The starting design was a nanobody, a single antibody domain of 123 residues, posed against a glutaredoxin family protein from a Chloroflexota bacterium. Glutaredoxins are small proteins that typically take part in thiol-disulfide chemistry. Residues in both chains are numbered sequentially along the sequences shown, so the nanobody numbers do not follow an antibody scheme.

Target sequence: MRVLLYSKADCHLCDAFHFELLDLQSELGFAYEKRHLQENDALFAQFDGYFPVVDIETDEHIRLTSPTSQRQLRARIRQSAVLSAPAQTL
Starting nanobody: QVQLQESGGGLVQAGGSLRLSCAASERTSNLRTVGWFRQAPGREREFLAQIYGYDGSAYYAESVKDRTTISRDNAKNTVYLEMNNLNADDTGIYFCAALATSPSGPPGDDLYWGQGTQVTVSS

Here is the predicted structure of the unmutated complex.
Amino acid sequence: MRVLLYSKADCHLCDAFHFELLDLQSELGFAYEKRHLQENDALFAQFDGYFPVVDIETDEHIRLTSPTSQRQLRARIRQSAVLSAPAQTL
Amino acid sequence: QVQLQESGGGLVQAGGSLRLSCAASERTSNLRTVGWFRQAPGREREFLAQIYGYDGSAYYAESVKDRTTISRDNAKNTVYLEMNNLNADDTGIYFCAALATSPSGPPGDDLYWGQGTQVTVSS
Repeated sequence: MRVLLYSKADCHLCDAFHFELLDLQSELGFAYEKRHLQENDALFAQFDGYFPVVDIETDEHIRLTSPTSQRQLRARIRQSAVLSAPAQTL
Repeated sequence: QVQLQESGGGLVQAGGSLRLSCAASERTSNLRTVGWFRQAPGREREFLAQIYGYDGSAYYAESVKDRTTISRDNAKNTVYLEMNNLNADDTGIYFCAALATSPSGPPGDDLYWGQGTQVTVSS
């Protein structure tokens, strides 16, 4: 399982999501990357108005965009981690 | 390495208020954001509020936004949480957390937690 956060400058909810994902990573052990997008990045124009954007990569690719609450983020991450856990009842 | 110490927990009557303190062992200039979380037994840790070190702006969880205030005193390296109109659902362990501004290290090295302080709301 891999989680990717797309953030931008002056985005307090992006920083809150980073906080939540670091806490969840310390518990669940998934691969995590935060990408800070500059205004000249092609993805910035695509995600403008939708920050923060979170990709959850398992067998299924899930993309969370605004509006997504921190509670919804935690629930989706936990659910995805259970489904992707090795040697677990799948 | 940042150490965080919560204080101000204890027993509070329903309808009352809490005021918690989080003292940091290092300069708040090394802390990008400081937040408060809480956890009831057997439940997930819940985000409450955060305050940014640079401009002092605050962000609140929607569930508590109308009765919660986060603030700081940079001279004391301390962040405060005030919450009014408490009820039994506010019972739990309240944690302070901080994200450092360090530009290096692997993911997860920038996050620090306090030990937690118990808040119990009686009716």

Nothing here was tested at the bench: the structures were computed, and each edit was judged by how a structure prediction model scored the resulting interface. Whether any of these designs really binds is unknown.

In the starting model, the nanobody sat mainly on the target's helical surface from H12 to D23. The target's F19 was the hub, touched by the binder's T33 in CDR1, by A97, L99 and L111 in CDR3, and by the framework residue F37. In CDR2, Q50 and Y59 lay against A16, Y59 also met L13, and Y52 and S57 hydrogen-bonded at H12. Charge pairs framed this core: the binder's R32 with D15, R45 with D23, and E44 with R74 and R78. Each candidate below changed one residue of the working design, meaning the best design so far.

The first candidate carried the edit Q50M, in CDR2. Given Q50M, the model would expect binding that is essentially unaltered, so the working design stayed as it was. Q50 had rested on the target's A16. M50 instead met F19, L22 and D23, in a complex whose overall pose had shifted. Methionine is flexible and nonpolar, which plausibly suits F19 and L22, but the new contacts brought no predicted advantage over the old ones.

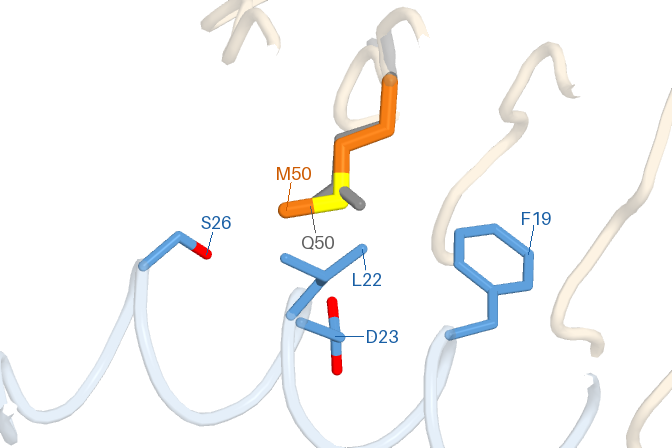
Close-up of Q50M, with the old side chain in gray, the new one in orange and the target's F19, L22, D23 and S26 in blue; the old binder is laid onto the new pose. The close-ups each come from a single predicted structure, whose polar contacts are dashed; a bond that most other predictions lack is treated as absent in the text.

The second candidate placed a lysine at the same position, Q50K. The Q50K variant's predicted engagement with the target likely fades, and the edit was not kept. The contact between Q50 and A16 was the one at stake, and the model gave no dependable placement for K50, so its new contacts cannot be read. A likely reason is charge: glutamine and methionine are both neutral, whereas lysine brings a positive charge to a spot where the neighbor was a small, nonpolar alanine.

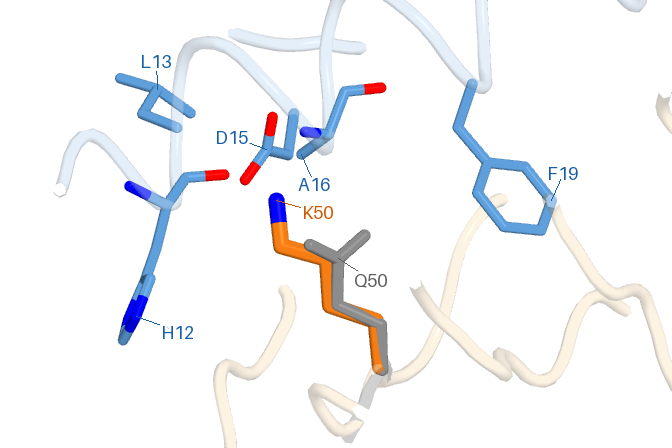
Close-up of Q50K laid onto the earlier design's pose, with the target's H12, L13, D15, A16 and F19.

The next candidate carried L111Y, in CDR3. The predicted annotation for the binder is that L111Y makes it bind the target worse, and the working design kept its leucine. L111 had lain against the target's F19, L22 and D23, filling part of the nonpolar center. With tyrosine there, the model was no longer sure how the two proteins met. The inference is one of size and polarity: tyrosine is bulkier than leucine and carries a hydroxyl group, and this space may have had room for neither.

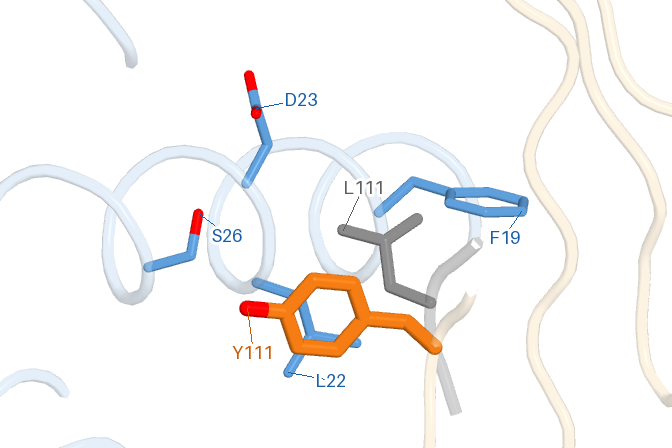
Close-up of L111Y, with the target's F19, L22, D23 and S26.

Y59N followed, in CDR2. For variant Y59N, the predicted affinity change is a loss, and the edit was dropped. Y59 had rested on the target's L13 and A16, both nonpolar. No reliable pose emerged for N59. Asparagine is smaller and polar, with no aromatic ring, so it probably could not replace the broad contact that tyrosine made with those two residues.

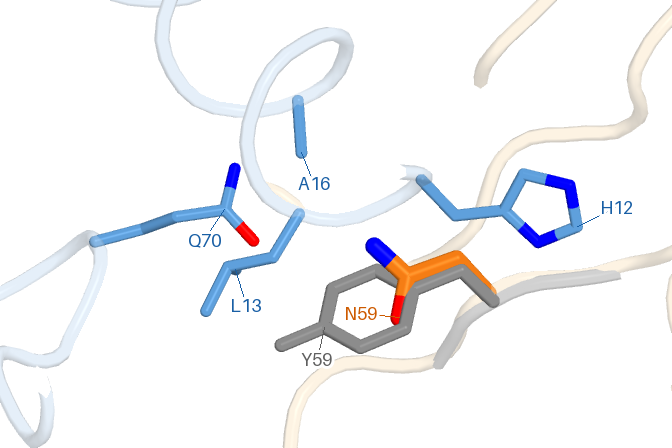
Close-up of Y59N laid onto the earlier design's pose, with the target's H12, L13, A16 and Q70.

The next candidate carried T33Q, in CDR1. Given T33Q, the model would expect binding that is greatly improved, and Q33 entered the working design. T33 had only touched the target's F19. Q33 kept that contact and added a side-chain hydrogen bond to the backbone of D15. Elsewhere, the binder's Q50 gained a hydrogen bond to the backbone of H12 and a contact with F19, while R32 lost its salt bridge with D15. Glutamine's longer, polar side chain plausibly explains the new bond at D15, though the changes around it may have contributed as much to the predicted gain.

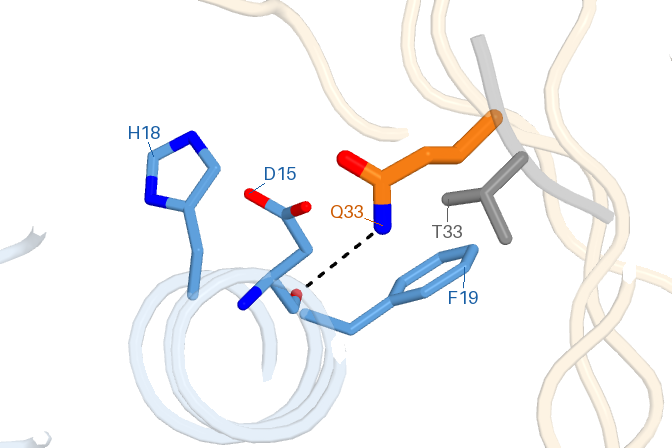
Close-up of T33Q, with the target's D15, H18 and F19.

D109L came next, in CDR3. The D109L variant's predicted engagement with the target likely fades, and by a large margin, so D109 stayed. In the working design, D109 hydrogen-bonded to the target's H18. The model could not place L109 with any assurance. Leucine has neither charge nor a polar group in its side chain, so it could not have made that hydrogen bond, which is the simplest explanation for the drop.

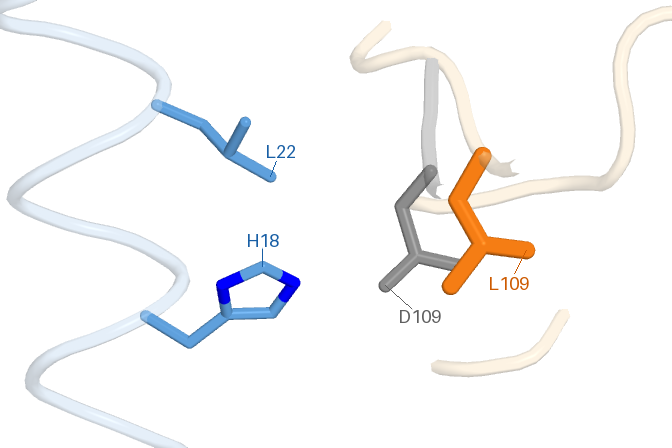
Close-up of D109L laid onto the earlier design's pose, with the target's H18 and L22.

The following candidate carried G35S, in CDR1. The predicted annotation is that G35S makes the binder engage the target far worse, and the glycine was retained. G35 had made only a glancing contact with the target's F19, so little direct interaction was at risk, yet the predicted arrangement became unreliable. Glycine has no side chain beyond a hydrogen. Even serine's small one adds bulk, and that may be more than this position tolerates.

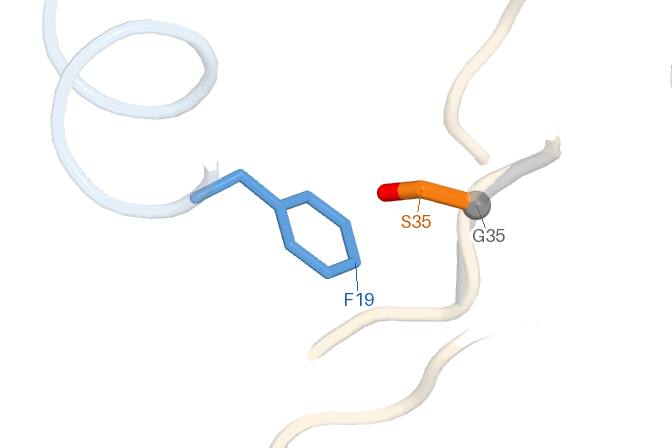
Close-up of G35S laid onto the earlier design's pose, with the target's F19.

Next was Y59S, a return to the CDR2 tyrosine. For variant Y59S, the predicted affinity change is a large loss, and Y59 remained. In the working design this tyrosine touched the target's H12 as well as L13 and A16. S59 received no trustworthy placement. Serine, like asparagine, is small and polar, and likely leaves most of the surface once covered by the ring unfilled.

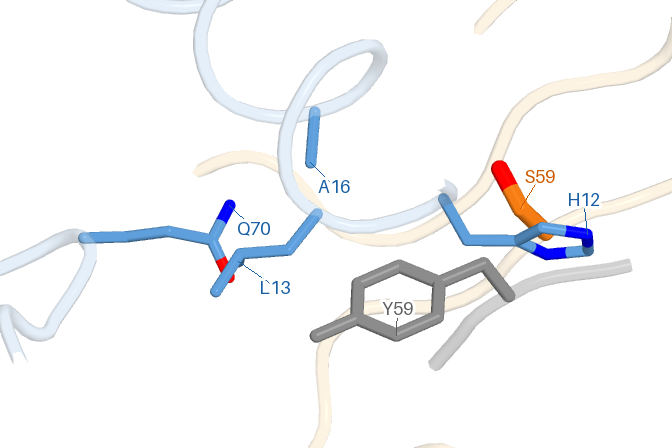
Close-up of Y59S, with the target's H12, L13, A16 and Q70.

L111R then tested the CDR3 leucine with a charged residue. Given L111R, the model would expect binding that is severely diminished, and the edit was rejected. L111 still lay against the target's F19, L22 and D23. An arginine might have been hoped to pair with the acidic D23, but the model settled on no clear pose. The probable cost was placing a large, positively charged side chain where leucine had met the nonpolar F19 and L22.

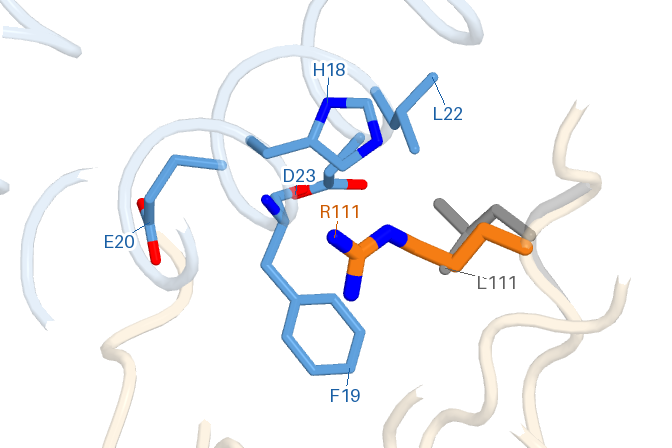
Close-up of L111R laid onto the earlier design's pose, with the target's H18, F19, E20, L22 and D23.

The next candidate carried Q33V, at the CDR1 position already changed once. The Q33V variant's predicted engagement with the target likely intensifies, and V33 replaced Q33 in the working design. The edit gave up the hydrogen bond to the backbone of D15 but kept the contact with F19. Around it, the binder's R32 regained its salt bridge with D15 and D109 came to rest on H18, while Q50 and A97 lost contact with F19 and L99 lost L22. Valine's nonpolar side chain is a natural partner for F19, but with so many contacts shifting together, the gain cannot be pinned on that one.

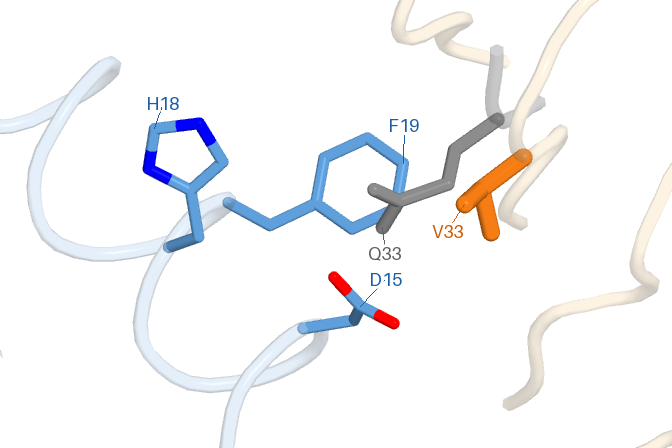
Close-up of Q33V, with the target's D15, H18 and F19.

G35W followed, in CDR1. The predicted annotation is that G35W makes the binder engage the target far worse, and G35 was kept. The glycine still only grazed the target's F19. Tryptophan could in principle offer F19 an aromatic partner, yet no convincing pose resulted. As the largest side chain of all, it probably demanded space that was not there.

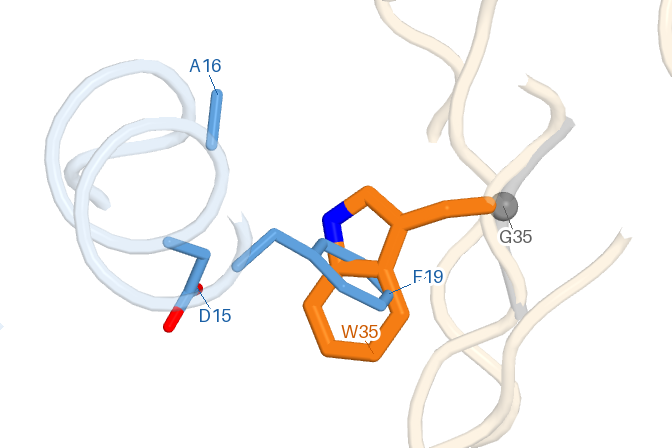
Close-up of G35W laid onto the earlier design's pose, with the target's D15, A16 and F19.

The next candidate carried Y59I, in CDR2. For variant Y59I, the predicted affinity change is a large loss, and the tyrosine stayed. Y59 was in contact with the target's H12, L13 and A16, and the model could not say with confidence where I59 would go. Isoleucine is nonpolar, so greasiness alone seems not to be enough here. What it lacks is the aromatic ring and the hydroxyl group.

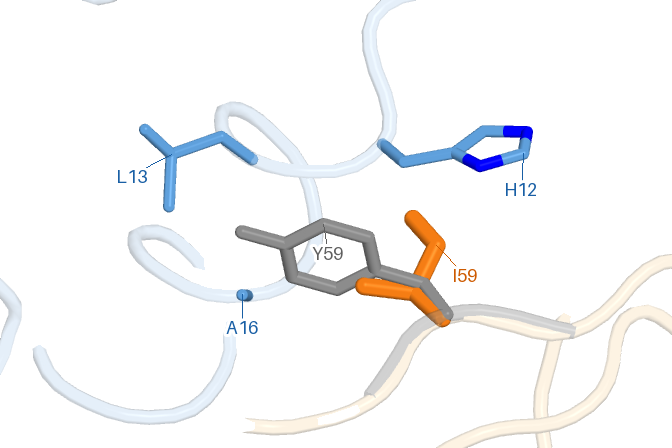
Close-up of Y59I laid onto the earlier design's pose, with the target's H12, L13 and A16.

Y59K came next, at the same position. Given Y59K, the model would expect binding that is much diminished, and this edit too was set aside. The same contacts with the target's H12, L13 and A16 were at stake, and K59 had no dependable position. Lysine is long, but it has no ring and carries a charge, a poor match for L13 and A16.

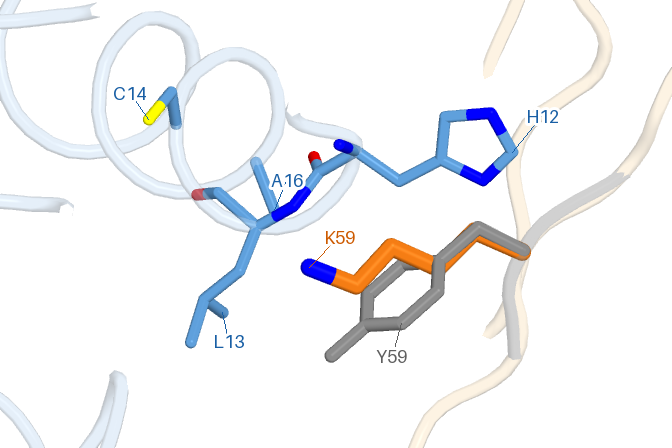
Close-up of Y59K laid onto the earlier design's pose, with the target's H12, L13, C14 and A16.

G35L was the next edit, in CDR1. The G35L variant's predicted engagement with the target likely fades, again by a large margin, and the glycine held its place. Its light brush against the target's F19 gave way to a model without a settled interface. Leucine is nonpolar and might have been expected to suit F19, so bulk, rather than polarity, looks like the more probable problem.

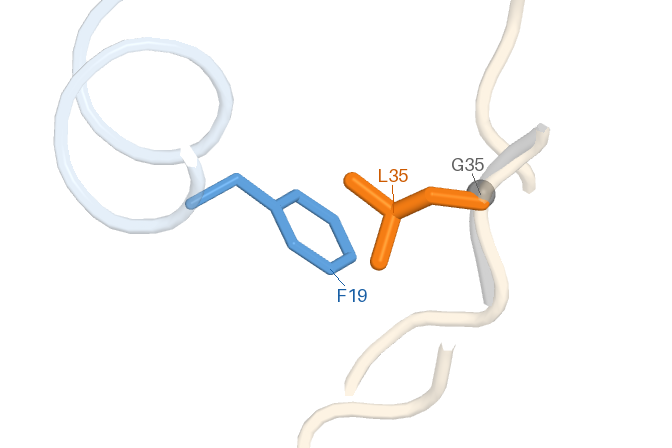
Close-up of G35L laid onto the earlier design's pose, with the target's F19.

The next candidate carried P107T, in CDR3. The predicted annotation is that P107T makes the binder engage the target better, and T107 joined the working design. P107 had made no lasting contact with the target. T107 formed a hydrogen bond to H18 through its own backbone and lay against L22 and Y32. Nearby, the binder's P106 gained a backbone-to-backbone hydrogen bond with K34, and F47 and A97 added contacts with A16 and F19. The gain plausibly reflects a loop that now engages the target where it previously did not.

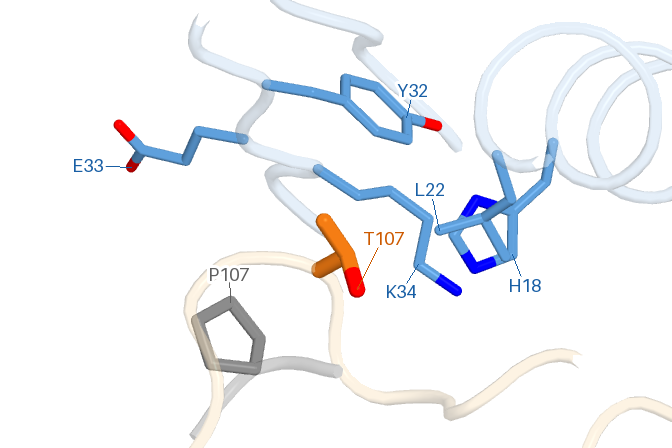
Close-up of P107T, with the old binder laid onto the new pose and the target's H18, L22, Y32, E33 and K34.

T107S followed, at the same CDR3 position. For variant T107S, the predicted affinity is at parity, so the working design kept its threonine. S107 preserved the backbone hydrogen bond to the target's H18 and the contact with Y32, but lost the one with L22. Serine is threonine without the methyl group, which may account for the lost contact, and that contact appears to matter little to the prediction.

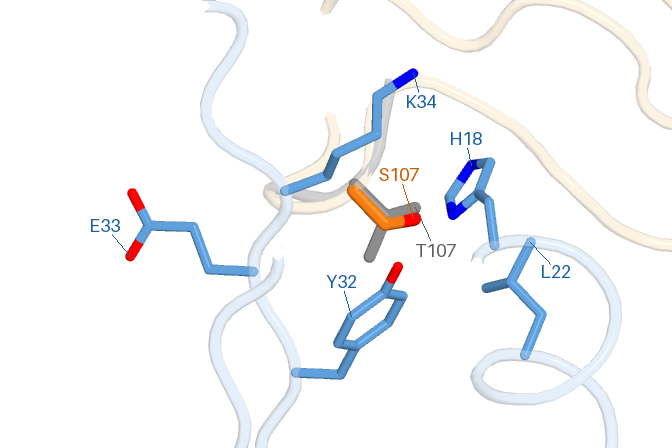
Close-up of T107S, with the target's H18, L22, Y32, E33 and K34.

The best design overall was therefore the starting nanobody with T33V + P107T, predicted to bind far better than the start.

Final nanobody: QVQLQESGGGLVQAGGSLRLSCAASERTSNLRVVGWFRQAPGREREFLAQIYGYDGSAYYAESVKDRTTISRDNAKNTVYLEMNNLNADDTGIYFCAALATSPSGPTGDDLYWGQGTQVTVSS

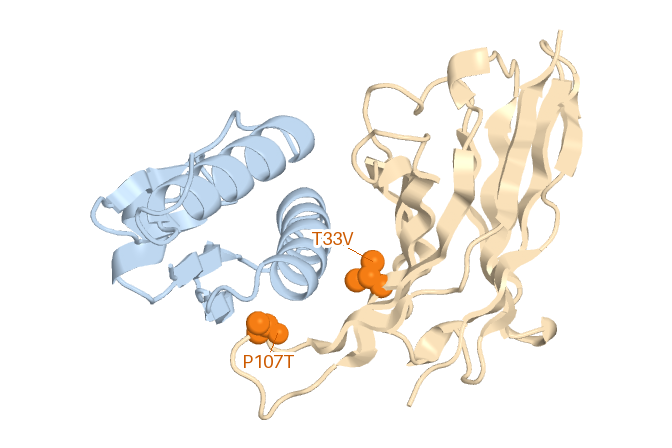
The whole final complex, with the target in pale blue, the binder in pale orange and the side chains that differ from the start shown as orange spheres.

What the predictions favor for this target is a nonpolar center ringed by polar and charged contacts. The center is the target's F19, with L22 beside it. Binder position 111 wants leucine there, since both the larger, polar tyrosine and the charged arginine were predicted to do worse. Position 33 also faces F19, and it improved first with glutamine and again with valine. Other contacts moved each time, so the lesson is to keep touching F19, not that any single bond there is decisive.

Over H12, L13 and A16, position 59 wants tyrosine. Asparagine, serine, isoleucine and lysine all fell short, and an aromatic ring is what none of them has. Position 50 accepted a neutral glutamine or methionine about equally, but not a lysine. At H18, position 109 favors aspartate over leucine; in the final model it hydrogen-bonds to H18 and also forms a salt bridge with K34. Position 107 favors a small residue such as threonine or serine, either of which lets the loop's backbone bond to H18.

The main things to avoid are side chains of any size at position 35, where serine, leucine and tryptophan all failed in the predictions, and positive charge at positions 50, 59 and 111. The outer salt bridges, from the binder's R45 to D23 and from E44 to R74 and R78, are present in the final model, but no edit tested them, so their importance remains open.